The target was an LPP20-like lipoprotein domain-containing protein from Rhodobacterales, and the sequence used may represent just one of its domains.

Target sequence: MIKTCAAFTIALALGACNMNAHAPYNAAGISPAAKEVLEIETALRGTDAAVIQQTVPPIIGTGYATISAQPAHNINQKRLMAIRVARLDAMRDLTEQVHGLRLSAQTTVVDAVLQNDTTRASVDGTIRGARTVRINPVGRDTYEVVLELDRDMIARIMMAVR

The starting binder was a helical minibinder of 81 residues: SEEDEKMAALFREAIKLLKKFLKENASPEGQKSANIIFSIVESMLDEGDVNEDIFELFQEVLLVVLDPRASAILEKTLAGL

Modelled complex:
């Protein structure tokens, strides 16, 4: 039986959260992503980069999944699967919004992503880092999952596509 | 089985501790989201389903409760080590 590993995993889950939370402020400087954002801000000319940095709202992705529709054996597995599916649906929603961001009067992020596999991988990787804002029940049979791309993440995407 | 009952008790204690932590460190919205996940875990434990899906559910709690304010507090506490 591997049930003795449960105690270690609970403790690791409580502790391991910190590794992902250590990025922002303990270094002498700025994370590598923030450094790249600063470089892009100095390079932008057609749009005031400082205005974009100060005024860009986060992008919110929302997804839904029906619990009873999940292909699982019991209700608890259906609920877990619905949370998974709703999260994926929220990522799809984020991706659609990110792909619609304008780069010029004639081009959007999706144009850059279709032309370059490295750019697509970078954009997709940034979207996968979106923060979970909440999980809500909607009625009795649906979960809603809400994800957020904050300003640093949006700036990272804009760097990758230029 | 006796091992399953001990493990279930451990998971119930973990939920109790996380609820206390979240009451002081998470937004009301984060607490509500975490409580949905805790209800799934408790239902699994009541049915005797002690398995690896419970660990994923605890990971979902952590993803939800990383409110920027709570994360910053936790980071400062750990950085002091």
């Amino acid at each position: 039986m591997i049930k003795t590993c449960a105690a270690f995993t609970i403790a690791l889950a409580l502790g391991a959260c910190n590794m992902n939370a250590h990025a922002p402020y303990n270094a002498a400087g700025i994370s590598p992503a923030a450094k790249e954002v600063l470089e892009i801000e100095t390079a932008l000319r057609g749009t005031d980069a400082a205005v974009i940095q100060q005024t860009v709202p986060p992008i919110i992705g929302t997804g839904y999944a029906t619990i009873s529709a999940q292909p699982a054996h019991n209700i608890n597995q259906k609920r877990l699967m619905a949370i998974r599916v709703a999260r994926l649906d929220a990522m799809r929603d984020l991706t659609e919004q990110v792909h619609g961001l304008r780069l010029s009067a004639q081009t959007t992020v999706v144009d850059a992503v279709l032309q370059n596999d490295t750019t697509r991988a970078s954009v997709d990787g940034t979207i996968r880092g979106a923060r979970t804002v909440r999980i809500n029940p909607v009625g009795r049979d649906t979960y809603e999952v809400v994800l957020e791309l904050d300003r640093d993440m949006i700036a990272r995407i804009m760097m990758a596509v230029r | 089985s006796e091992e399953d009952e001990k493990m279930a008790a451990l998971f119930r204690e973990a939920i109790k501790l996380l609820k206390k932590f979240l009451k002081e460190n998470a937004s009301p919205e984060g607490q509500k989201s975490a409580n949905i996940i805790f209800s799934i875990v408790e239902s699994m434990l009541d049915e005797g389903d002690v398995n690896e899906d419970i660990f994923e559910l605890f990971q979902e709690v952590l993803l939800v409760v990383l409110d920027p304010r709570a994360s910053a507090i936790l980071e400062k506490t750990l950085a002091g080590l």

The site on the target had two parts. A helical face presented Asn76, Gln77, Arg79, Leu80, Ile83, Arg84 and Arg87, while strands contributed Arg131 through Pro137, along with Tyr143. All structures and changes in binding described here came from computation, not experiment. Each variant made replacements in the best binder so far, called the template, and was compared with it.

## Variant 1: Ser33Phe + Ser43Asn

Binder Ser33 rested against target Ile135 and hydrogen-bonded to its backbone, while Ser43 hydrogen-bonded to target Asn76. Replacing both had a strongly negative predicted effect. The binder could not be placed reliably, so neither replacement could be singled out, although a phenyl ring cannot supply serine's hydrogen bond.

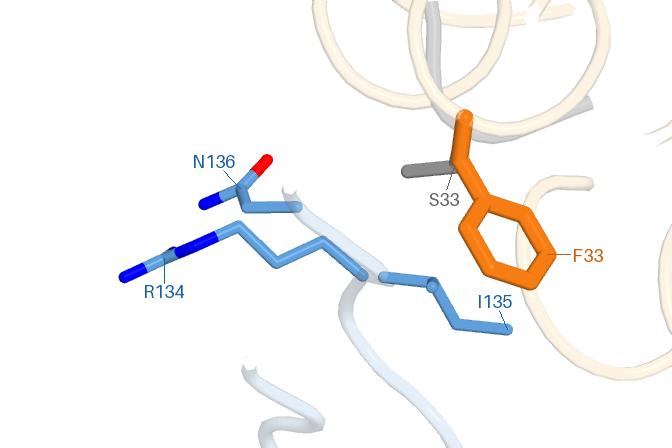
Ser33Phe, laid onto the template's pose near target Arg134, Ile135 and Asn136, with the old side chain gray, the new one orange and target residues blue. Dashes in these pictures mark polar contacts in a single prediction; the text goes by what most predictions agree on, which may be fewer bonds.

## Variant 2: Ser33Ile

Here only the serine bonded to target Ile135 was replaced. Predicted affinity decreased. The binder adopted a different pose, with Ile33 against target Thr132, Arg134 and Ile135. Nonpolar contact apparently did not compensate for losing a hydroxyl that paired with the strand's backbone.

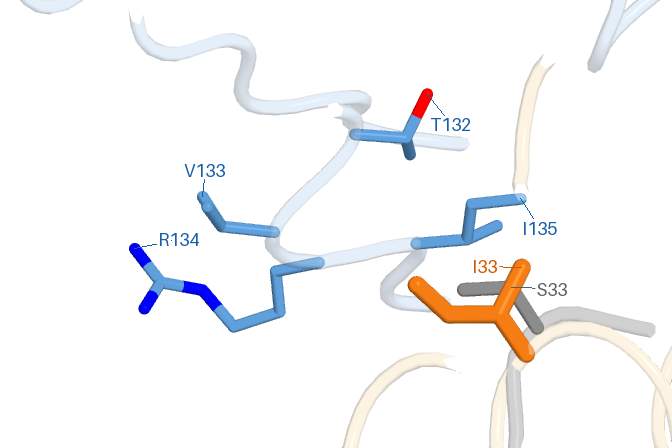
Ser33Ile beside target Thr132 through Ile135, with the old binder laid onto the new pose.

## Variant 3: Ile40Val + Glu47Asp

Both replacements shortened a binder side chain by one carbon: Ile40 had leaned on target Arg79, and Glu47 had hydrogen-bonded to target Asn76. The variant came out behind in the prediction. Both contacts survived in a shifted pose, leaving the loss unexplained.

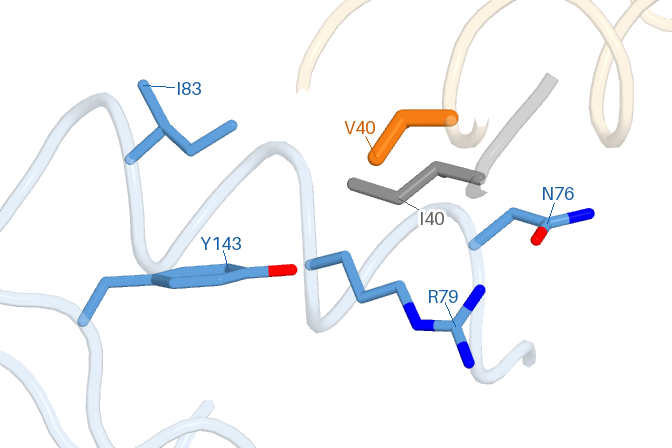
Ile40Val among target Asn76, Arg79, Ile83 and Tyr143.

## Variant 4: Met7Trp

Met7, in the binder's first helix, had no consistent contact with the target. With tryptophan there, predicted affinity was essentially unchanged. Trp7 reached target Ile2, outside the main site, while binder Glu47 lost its hydrogen bond to target Asn76. The two changes may have offset each other, and methionine was retained.

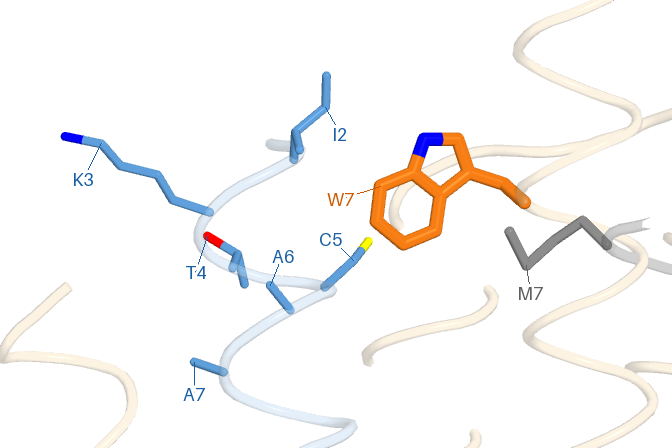
Met7Trp near target Ile2 through Ala7.

## Variant 5: Glu29Ala + Glu52Lys

Glu29, in the binder's second helix, formed a salt bridge with target Arg134, whereas Glu52 had no regular partner on the target. The predicted effect of the pair was negative. Ala29 only grazed Arg134, and Lys52 found no lasting contact. The lost salt bridge was the likelier cause, though adding positive charge opposite an arginine-rich site may have contributed.

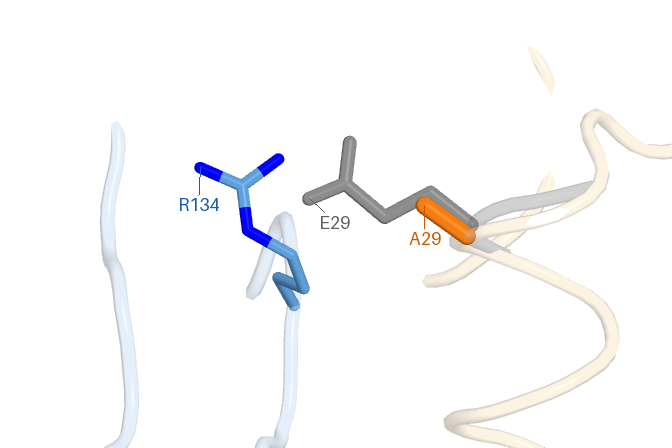
Glu29Ala and target Arg134, with the old binder laid onto the new pose.

## Variant 6: Leu62Met + Val64His

In the binder's third helix, Leu62 did not consistently meet the target, and Val64 lay against target Thr132 and Ile135. This variant came out about level in the prediction and was not kept. Met62 reached target Leu14, while His64 hydrogen-bonded to target Arg87 and paired backbone to backbone with Thr132. New polar contacts can yield little because they replace bonds to water, which may have applied here.

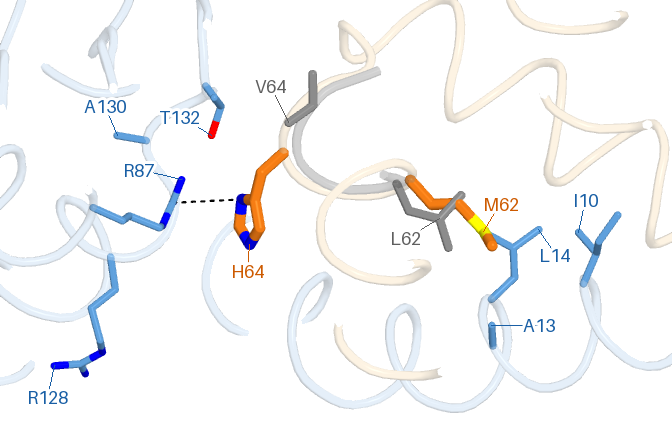
Val64His and Leu62Met with target residues including Leu14, Arg87 and Thr132.

## Variant 7: Gly30Gln

Gly30, in the binder's second helix, made no persistent target contact. Predicted affinity increased greatly with glutamine, and this variant became the template. Gln30 itself only brushed target Arg131, but the pose shifted: binder Glu60 met target Ile83, and binder Leu66 took over from Pro68 against Arg131. Since glycine favors helices poorly, glutamine may have steadied the helix that carried Glu29 and Ser33.

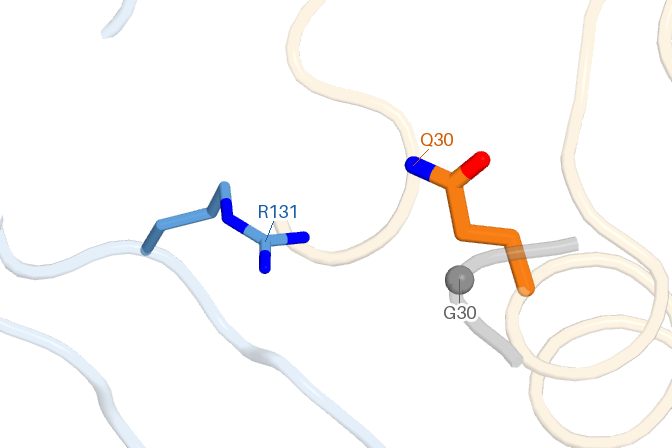
Gly30Gln beside target Arg131.

## Variant 8: Ile40Phe

Binder Ile40, which lay along target Arg79, was exchanged for an aromatic residue. The variant came out far behind in the prediction. Phe40 touched target Arg79, Leu80 and Ile83, but binder Ile36 and Glu60 lost their respective contacts with target Tyr143 and Ile83. The ring was probably too bulky to fit without displacing other parts of the interface.

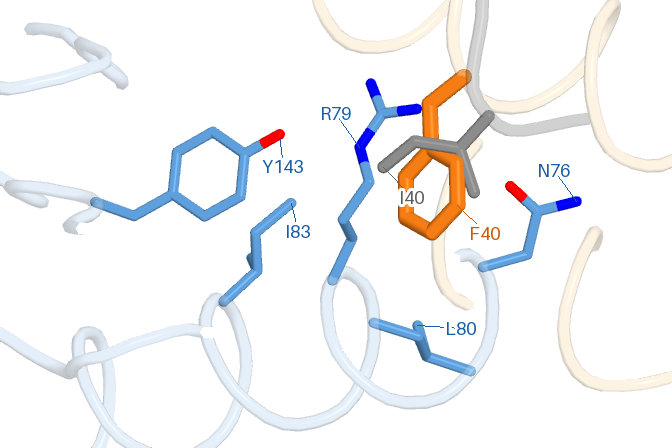
Ile40Phe among target Asn76, Arg79, Leu80, Ile83 and Tyr143.

## Variant 9: Gln59Leu

Gln59, in the binder's third helix, lacked a stable target contact. The predicted effect of leucine was negligible, and the template stood. Leu59 likewise found no regular partner, which suggested that this position contributed little to the interface.

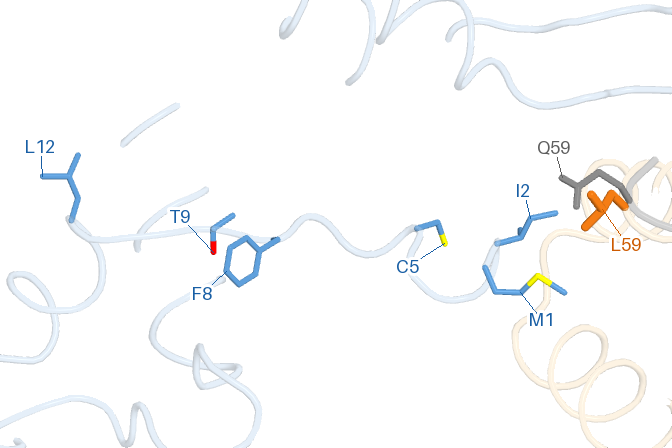
Gln59Leu with target residues including Cys5, Phe8, Thr9 and Leu12.

## Variant 10: Ile40Thr

The binder's isoleucine against target Arg79 was next made smaller and polar. Predicted affinity hardly moved, so isoleucine stayed. Thr40 made only glancing contact with target Asn76, Arg79 and Leu80. Gains elsewhere, including a hydrogen bond from binder Glu60 to target Thr132, may have balanced losses such as the bond from binder Ser43 to Asn76. Smaller size at position 40 therefore seemed insufficient to explain variant 3.

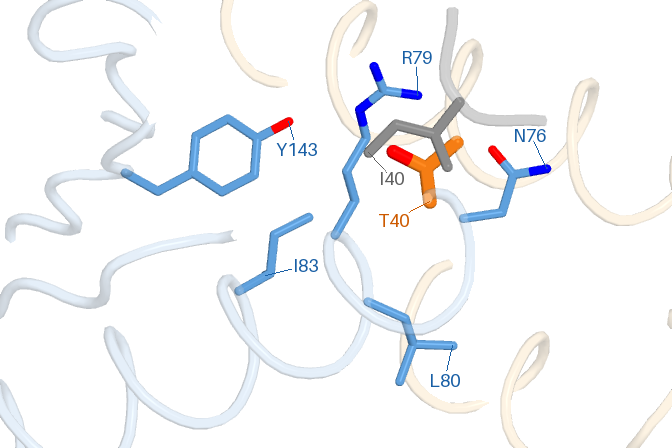
Ile40Thr among target Asn76, Arg79, Leu80, Ile83 and Tyr143.

## Variant 11: Glu56Ile + Leu66Asn

Binder Glu56 touched target Leu80 and formed a salt bridge with Arg84, while Leu66, in a binder loop, rested on target Arg131. The pair came out ahead in the prediction and was carried forward in the new template. Ile56 lay against both Leu80 and Arg84, and Asn66 scarcely reached Arg131. Leucine and the carbon stem of arginine offer a nonpolar surface that may have suited isoleucine better than glutamate, but neither replacement was tested alone.

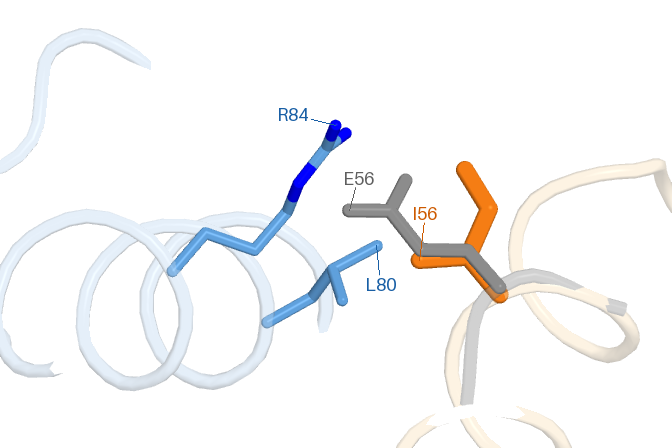
Glu56Ile beside target Leu80 and Arg84.

## Variant 12: Asp53Phe + Leu63Trp

Binder Asp53 sat against target Leu80, and Leu63 lightly touched target Arg87 and Thr132. With aromatic residues at both positions, predicted affinity decreased sharply. No dependable pose emerged. Crowding by either ring was plausible, as was the loss of a helpful negative charge, but the cause remained unresolved.

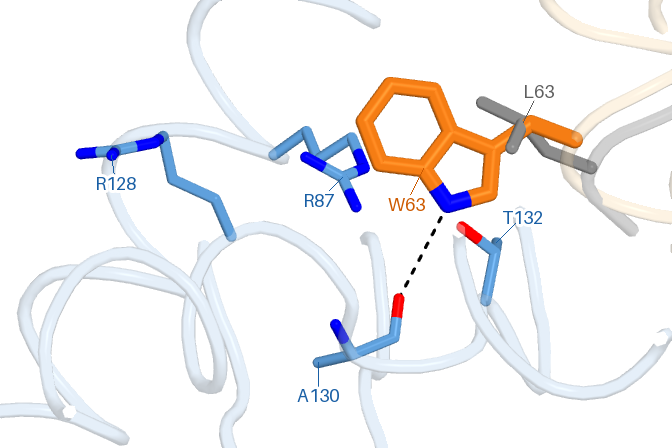
Leu63Trp with target Arg87, Arg128, Ala130 and Thr132.

## Variant 13: Leu63Arg

The same binder leucine, at the edge of target Arg87 and Thr132, was replaced on its own. The predicted effect was negative. Arg63 formed a backbone hydrogen bond with Thr132 but brought its positive charge close to Arg87. Repulsion probably outweighed the added bond.

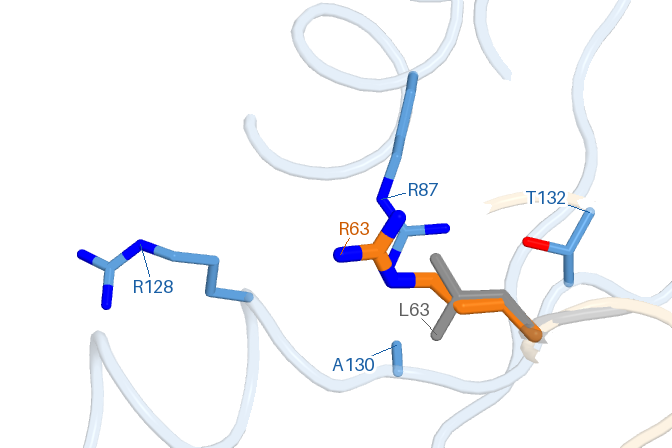
Leu63Arg near target Arg87, Arg128, Ala130 and Thr132, with the old binder laid onto the new pose.

## Variant 14: Phe21Tyr + Ser43Glu

Binder Phe21 had no sustained target contact, and Ser43 hydrogen-bonded to target Asn76. The prediction put this variant roughly even with the template, which was retained. Tyr21 remained uninvolved, while Glu43 lay against Asn76 and formed a salt bridge with target Arg79. One polar interaction seemed to substitute for another.

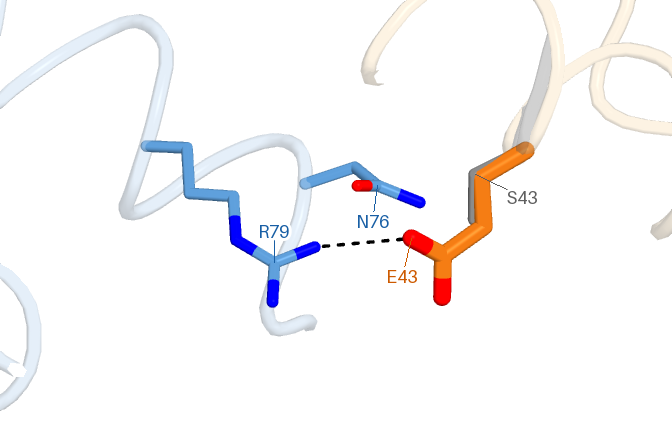
Ser43Glu near target Asn76 and Arg79, with the old binder laid onto the new pose.

## Variant 15: Met44Phe + Ile56Phe

Binder Met44 contacted target Asn76, and Ile56 covered target Leu80 and Arg84. Two phenylalanines left predicted affinity about the same and were not adopted. Phe44 touched target Asn76 and Gln77, and Phe56 kept isoleucine's partners. Both positions appeared to have room for a ring, at least in combination.

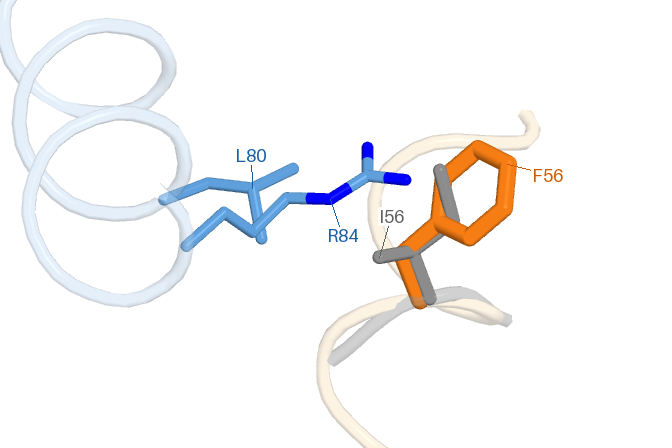
Ile56Phe beside target Leu80 and Arg84.

## Variant 16: Met44Ser

The binder's methionine against target Asn76 was replaced with a short, polar residue. This variant came out behind in the prediction. Ser44 hardly reached Asn76, and although the shifted pose added contacts along the target's strands, the result suggested that position 44 needed a larger side chain.

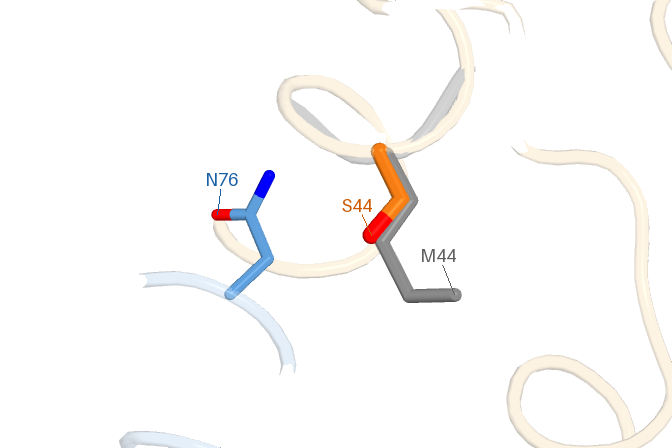
Met44Ser and target Asn76, with the old binder laid onto the new pose.

## The resulting design

The best design overall was variant 11, which carried Gly30Gln + Glu56Ile + Leu66Asn and came out far ahead of the starting binder in the prediction.

Final sequence: SEEDEKMAALFREAIKLLKKFLKENASPEQQKSANIIFSIVESMLDEGDVNEDIFILFQEVLLVVNDPRASAILEKTLAGL

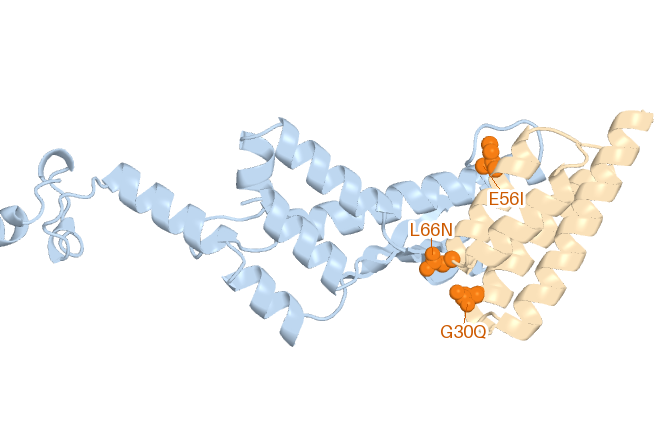
The whole final complex, with the target pale blue, the binder pale orange and side chains that differ from the start as orange spheres.

Along the target's strands, the predictions favored a binder with serine at position 33 to bond with the Ile135 backbone and, less certainly, an acid at 29 to pair with Arg134. They strongly preferred glutamine to glycine at 30. Binder Ile36 supplied nonpolar contact with target Pro137 and Tyr143, as Val64 did with target Thr132.

On the helical face, the favored binder had a modestly sized side chain at 40 and a large nonpolar one at 44, with a polar residue at 43 beside target Asn76. Its Ile56, introduced together with Asn66, joined Asp53 and Leu57 around target Leu80, and its Glu60 paired with target Arg87.

The predictions disfavored bulky nonpolar residues at 33, phenylalanine at 40, serine at 44, positive charge at 63, and aromatic rings at 53 and 63 together. Extra contacts alone were a poor guide to predicted affinity.